# Nanobody substitutions against an AsnC family regulator

This site on an AsnC family transcriptional regulator from Nitrososphaerota posed a mixed chemical problem. A helix, a loop and a strand presented acidic side chains and polar backbone groups among small hydrophobic patches, and a binder covering such a surface has to make up for the water it displaces. All structures and outcomes described here were computed, and none was measured.

Target sequence: MPKAYILINTEPDVEEEFIEEVNKLDGIVEVASVYGRYDFVVIVKSDTMEKVKDIITWKIRRIRSVKSTITLIGV

Starting nanobody (VHH): QVQLQESGGGLVQAGGSLRLSCAASGSIVSLYPVTWYRQAPGKQREWVATMYPSGNAQYASSVEGRFTLSRDNAKNTVYLQMNSLKPEDTAVYYCNLRDYDGGYWGQGTQVTVSS

Structure prediction before any mutation:
Amino acid sequence: MPKAYILINTEPDVEEEFIEEVNKLDGIVEVASVYGRYDFVVIVKSDTMEKVKDIITWKIRRIRSVKSTITLIGV
Amino acid sequence: QVQLQESGGGLVQAGGSLRLSCAASGSIVSLYPVTWYRQAPGKQREWVATMYPSGNAQYASSVEGRFTLSRDNAKNTVYLQMNSLKPEDTAVYYCNLRDYDGGYWGQGTQVTVSS
Repeated sequence: MPKAYILINTEPDVEEEFIEEVNKLDGIVEVASVYGRYDFVVIVKSDTMEKVKDIITWKIRRIRSVKSTITLIGV
Repeated sequence: QVQLQESGGGLVQAGGSLRLSCAASGSIVSLYPVTWYRQAPGKQREWVATMYPSGNAQYASSVEGRFTLSRDNAKNTVYLQMNSLKPEDTAVYYCNLRDYDGGYWGQGTQVTVSS
């Protein structure tokens, strides 16, 4: 099944909103807090790449606390 | 066909503890996220905690530090240990095994915390 890895930075002091919202989404198979340049790594998986991209564009990126993302498409 | 059964709810005094179980009919609790929600009368369903296949667990801010997820793969069961319970924790608790399409839900177990 198609998957993607999303590297996420959140706005300061609103990481709890991100955690709460992302844990409600279908197609999310991992959420990890990480150290370094980014705050979180999220793994998205679905039955088509179109659905994976839709989750990223219309669900993840619409979370108000999301400041920036980088998407890495899995092969 | 996967079936989920919650258990372990009940009536407890404030400050007390309960352990909820979410048992699956198949060997799948390590393959998909297992999520706990709760719903009090007249309120929207609220996310409580998620156990990811990696074993990573995340908690809503309202329960972090008081609730703990664990998993027993041999029993196909995820546990929610609830400590320092408050009247505000009173709700029906549901587990959801979330595959790519919304997944499977249990029937719910009532938790009532008296003051």

Residues are numbered sequentially along each chain, without an antibody scheme. Initially, the binder's CDR2 lay against target N23 and the V29 to V31 strand, framework W47 covered the helix, and CDR3 reached the loop around target D26.

## Trial 1: A57K

A57K ranked about the same as the starting design and was not kept. Neither alanine nor lysine at this CDR2 position held a lasting contact with the target, so the added charge apparently found no partner.

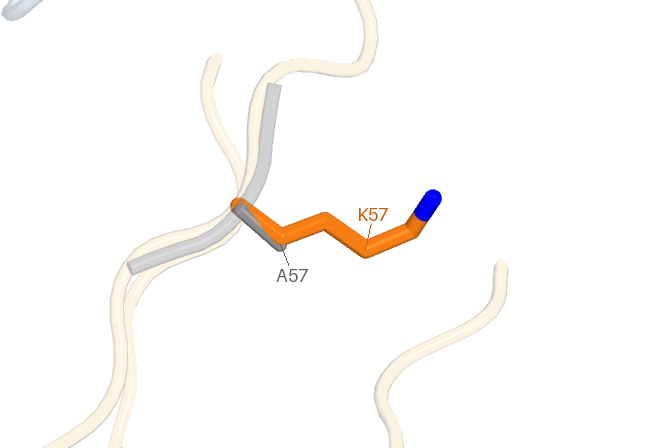
A57K, with no target residue near enough to draw; close-ups show the old side chain in gray, the new one in orange and target residues in blue. The close-ups each come from a single predicted structure, whose polar contacts are dashed; a bond that most other predictions lack is treated as absent in the text.

## Trial 2: Y52K

With Y52K, the design ranked far worse. The CDR2 tyrosine had hydrogen-bonded to target N23 and rested against N23, I28, V29, E30 and V31. The lysine variant could not be placed reliably. A flexible, charged chain was probably a poor replacement for the ring, even near target E30.

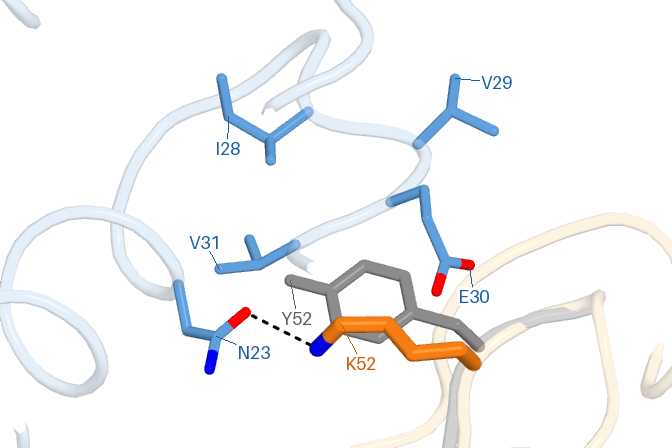
Y52K with target N23, I28, V29, E30 and V31.

## Trial 3: Y52D

Y52D also ranked far worse, and no dependable binding arrangement emerged. Aspartate removed the ring that had covered the strand, and may have brought a negative charge too close to target E30.

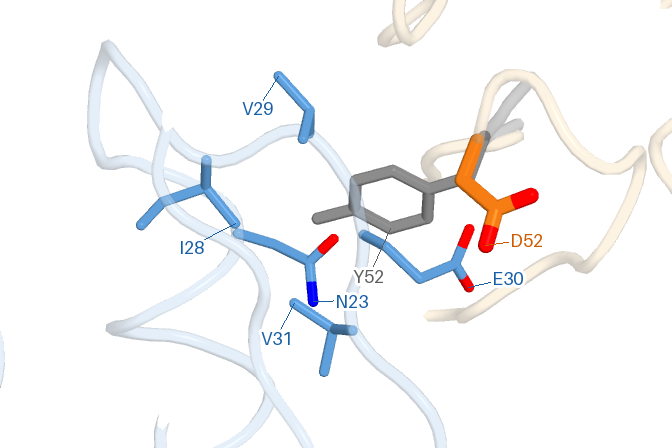
Y52D laid onto the earlier design's pose, with target N23, I28, V29, E30 and V31.

## Trial 4: D99N

D99N left the ranking essentially unchanged and was set aside. The CDR3 aspartate had grazed target G27, and asparagine only brushed D26 and G27, suggesting that the charge mattered little here.

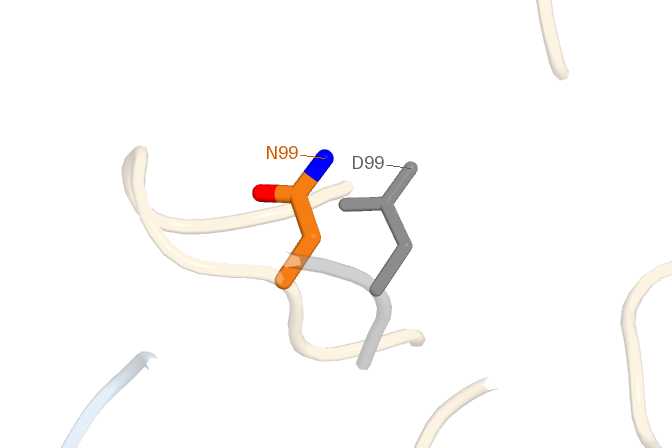
D99N, with no target residue close enough to draw.

## Trial 5: S54K

The S54K variant ranked worse. The CDR2 serine had hydrogen-bonded to target E30. Lysine could in principle pair with that carboxylate, but the variant's placement was uncertain, perhaps because the long chain did not fit where a short one had.

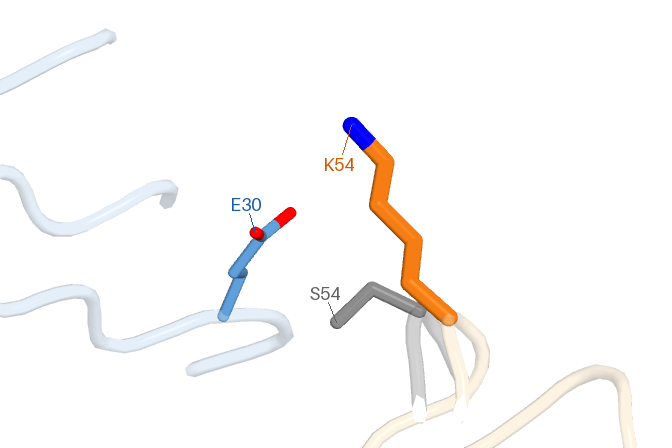
S54K with target E30.

## Trial 6: P53L

P53L ranked level with the running best and was dropped. The CDR2 proline had lightly touched target V29, and leucine skimmed V29 and E30. Binder P33 gained packing against target V29, as did binder Y100 against target S46, without evident benefit.

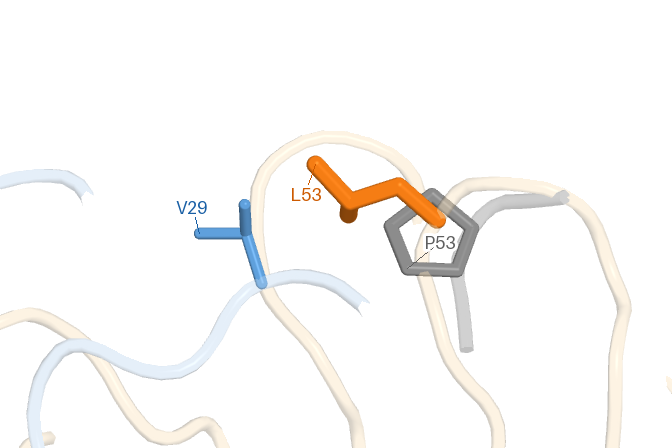
P53L with target V29.

## Trial 7: Y52M

Y52M ranked far worse and left the binder without a convincing position on the target. Methionine is uncharged and hydrophobic, so nonpolar bulk alone seemed unable to replace tyrosine's flat ring and its hydrogen bond to target N23.

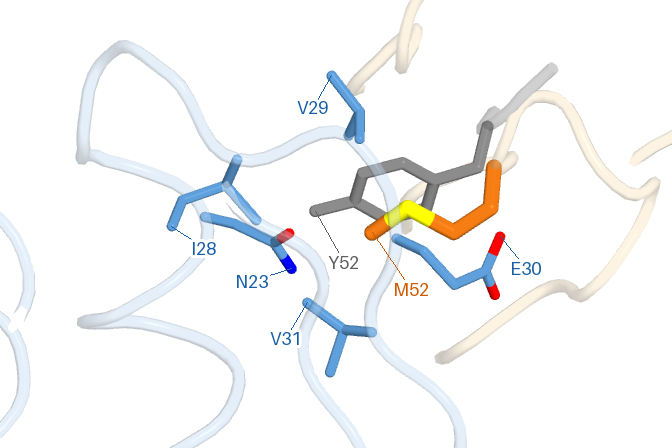
Y52M with target N23, I28, V29, E30 and V31.

## Trial 8: D99S

D99S made no real difference to the ranking and was not retained. Serine grazed target D26 and G27, much as aspartate had grazed G27. A new hydrogen bond from the binder's G102 backbone to target D26 brought no clear advantage.

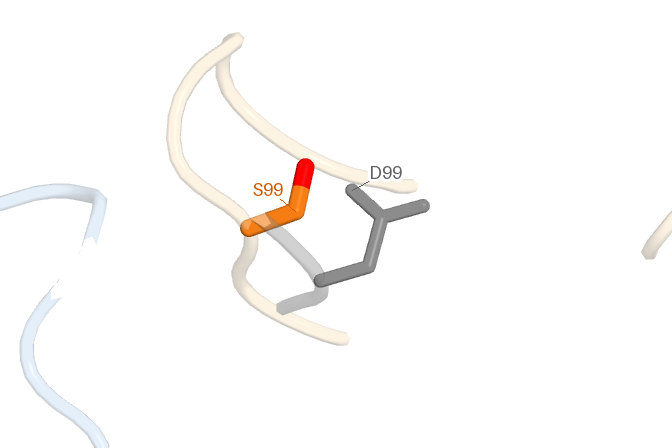
D99S, with no target residue within drawing range.

## Trial 9: R98Y+D101N+G102Y

Together, R98Y+D101N+G102Y ranked worse. Binder R98 had hydrogen-bonded to the backbone of target N23 and L25 and lain against K24 and D26, while binder D101 and G102 had no stable contacts.

The variant sat differently on the target. Y98 packed against and hydrogen-bonded to target R62, Y102 hydrogen-bonded to target R64, and N101 brushed target K24. Losing the arginine's hold may have prompted the move, but the three CDR3 substitutions were not separated.

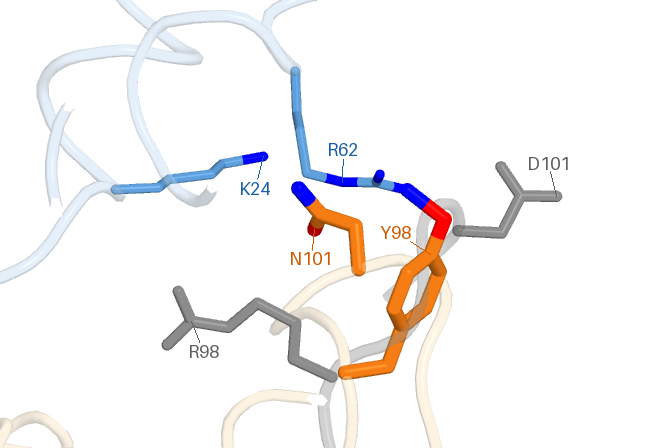
R98Y and D101N, with the old binder laid onto the new pose beside target K24 and R62.

## Trial 10: T50R

T50R ranked about the same, so the starting design remained the running best. The CDR2 threonine had hydrogen-bonded to target N23. Arginine instead leaned on N23 and bonded to the backbone of N23 and L25, while binder Y100 gained packing against target S46. The exchange appeared roughly even.

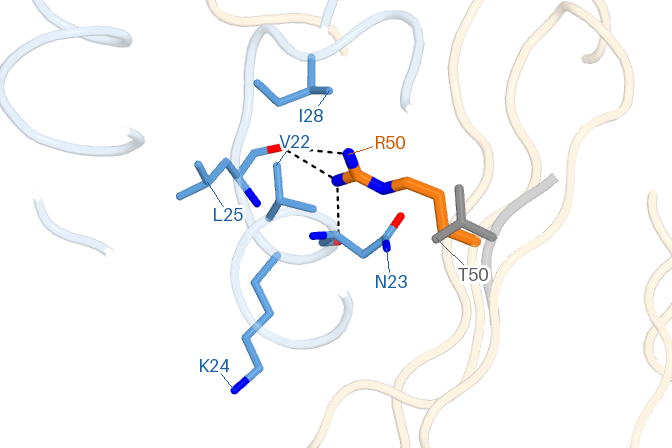
T50R with target V22, N23, K24, L25 and I28.

## Trial 11: P33R

P33R ranked better and became the running best. The CDR1 proline had only grazed target I28 and V29. Arginine hydrogen-bonded to the backbone of target N23, L25 and I28 and to the N23 side chain, and packed against N23 and I28. Its long reach and hydrogen-bond donors probably suited the carbonyls exposed where the helix ends.

Nearby, binder W47 gained packing against target E16 and lost it against N23 and K24, and the binder's S61 backbone bonded to E16. Binder T50 traded its hydrogen bond to target N23 for packing.

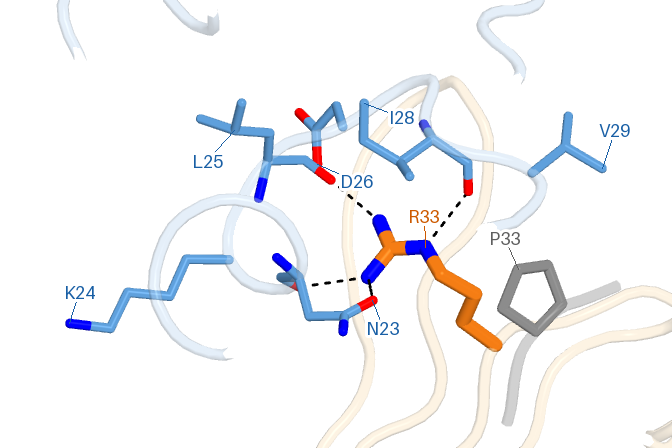
P33R with target N23, K24, L25, D26, I28 and V29.

## Trial 12: P53A+D99N+G102A

The combination P53A+D99N+G102A ranked better and was carried forward with P33R. A53 lost proline's faint contact with target V29, and A102, like the glycine before it, just touched target D26. N99 only brushed target D26 and G27, and the backbone-to-backbone hydrogen bond with G27 passed from binder residue 99 to Y100.

These small shifts did not clearly explain the gain. D99N alone had been neutral in the starting design, and no single substitution could be credited.

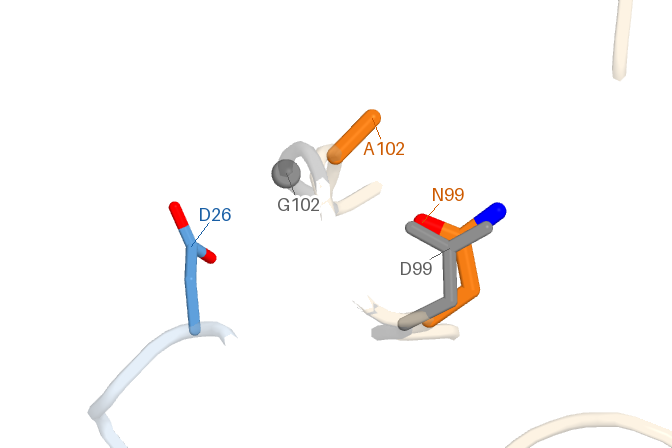
D99N and G102A with target D26.

## Trial 13: Y52H

Against the new running best, Y52H ranked far worse. Histidine still lay against target E30 and V31, but lost both the hydrogen bond and the packing with target N23. The smaller ring apparently fell short of the helix and formed no compensating bond.

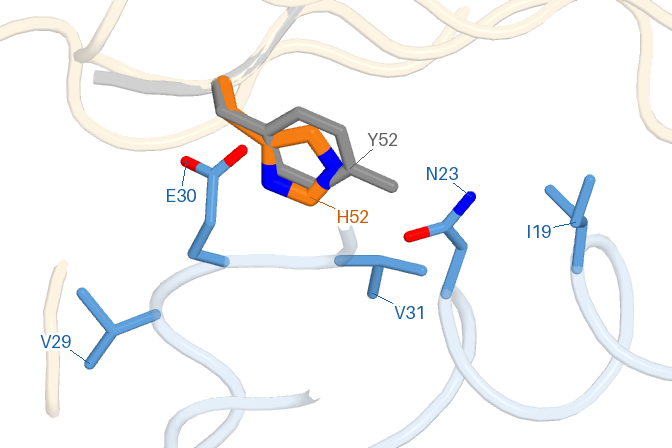
Y52H with target I19, N23, V29, E30 and V31.

## Trial 14: R33Q+Y52N+S54R

R33Q+Y52N+S54R ranked far worse, with no trustworthy placement of the binder. It simultaneously replaced the arginine bonded to the target's helix end, the tyrosine spanning target N23 and the strand, and the serine bonded to target E30. This trial alone could not apportion the loss.

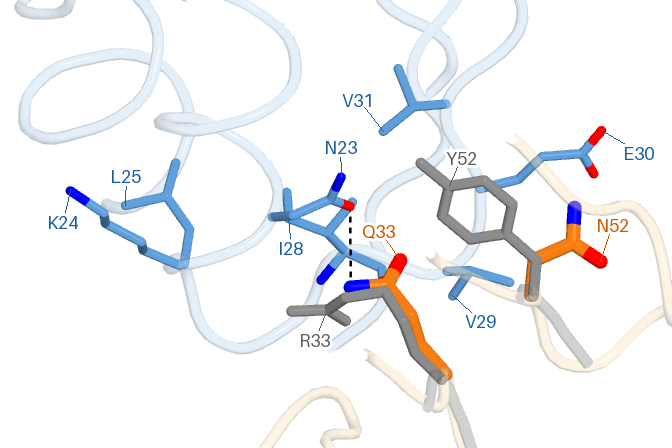
R33Q and Y52N with target N23, K24, L25 and I28 to V31.

## Trial 15: Y52N

On its own, Y52N ranked far better and was kept. Asparagine gave up tyrosine's contacts with target N23, stayed against E30 and formed a hydrogen bond to the V31 backbone. Binder Y32 gained packing against target G27, I28 and V29, while binder R33 lost its packing against target N23 and its bonds to the N23 and L25 backbone.

A short, neutral amide plausibly matched the strand's backbone in a way that lysine, aspartate, methionine and histidine could not, although the first three were tested in the starting design. The result also pointed to R33Q, S54R or both as the source of the previous trial's loss.

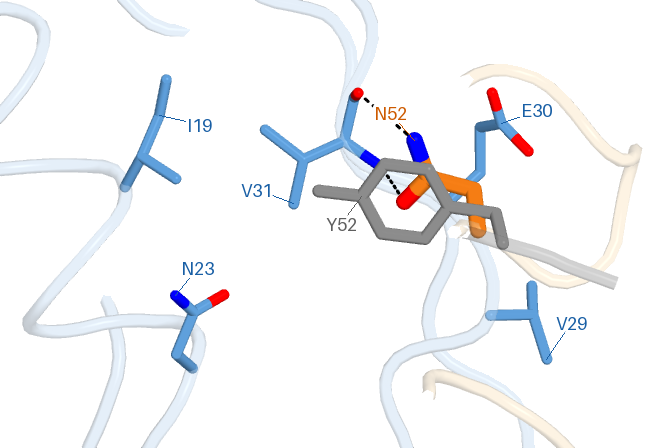
Y52N with target I19, N23, V29, E30 and V31.

## Trial 16: D101E

The ranking held steady with D101E, which was not adopted. The CDR3 aspartate had scarcely touched target D26, and glutamate came near the similarly charged target D47. Any repulsion at this peripheral position seemed to cost little.

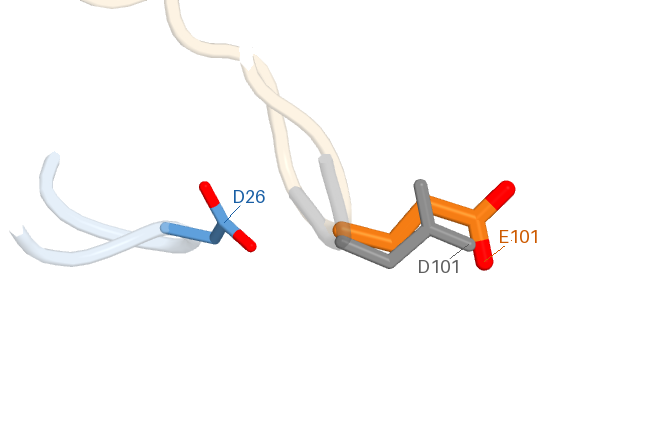
D101E with target D26.

## Trial 17: Y32I+Q58F+D101N

Y32I+Q58F+D101N ranked far worse and yielded no reliable complex. Binder Y32 had covered target G27, I28, V29 and K45 and hydrogen-bonded to the K45 backbone. Binder Q58 had rested on target I19 and V31 and bonded to the V31 backbone, whereas D101 had only grazed target D26.

Isoleucine and phenylalanine side chains cannot make those hydrogen bonds, which may explain the loss, though the individual effects remained unresolved.

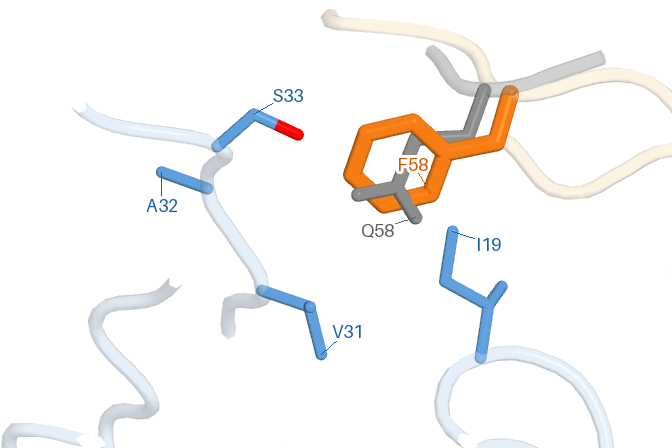
Q58F with target I19, V31, A32 and S33.

## Final design: P33R+Y52N+P53A+D99N+G102A

The best design overall came from trial 15. It ranked far better than the start, and its interface was predicted with confidence.

Final sequence: QVQLQESGGGLVQAGGSLRLSCAASGSIVSLYRVTWYRQAPGKQREWVATMNASGNAQYASSVEGRFTLSRDNAKNTVYLQMNSLKPEDTAVYYCNLRNYDAGYWGQGTQVTVSS

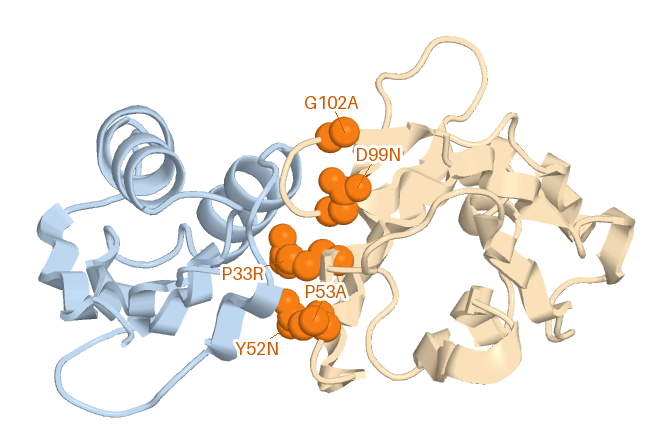
The whole final complex, with the target in pale blue, the binder in pale orange and side chains that differ from the start as orange spheres.

## What this target wants from a binder

The predictions favored hydrogen bonds to the target's backbone, flanked by packing. Along the strand, that meant neutral amides at binder positions 52 and 58, both bonded to target V31, and a small serine at 54 for target E30. The binder's A53 backbone paired with that of target V29.

Arginine was favored at binder position 33, where it ended up bonded to target N23 and lying against I28, V29 and V31. Binder T50 also bonded to N23. Aromatic side chains covered the surroundings, with binder Y32 on target G27 to V29 and K45, W47 on the helix, and Y100 on target M1 and D47. In CDR3, R98 formed a salt bridge with target D26, while binder backbone groups held D26 and G27.

The predictions disfavored lysine, aspartate, methionine or histidine at binder position 52, and lysine at 54, despite the nearby acid. Replacing binder Y32, R33, Q58 or R98 also looked risky, although that evidence came only from combined substitutions. Single substitutions at binder positions 50, 53, 57, 99 and 101 did little for predicted binding, even when they added contacts.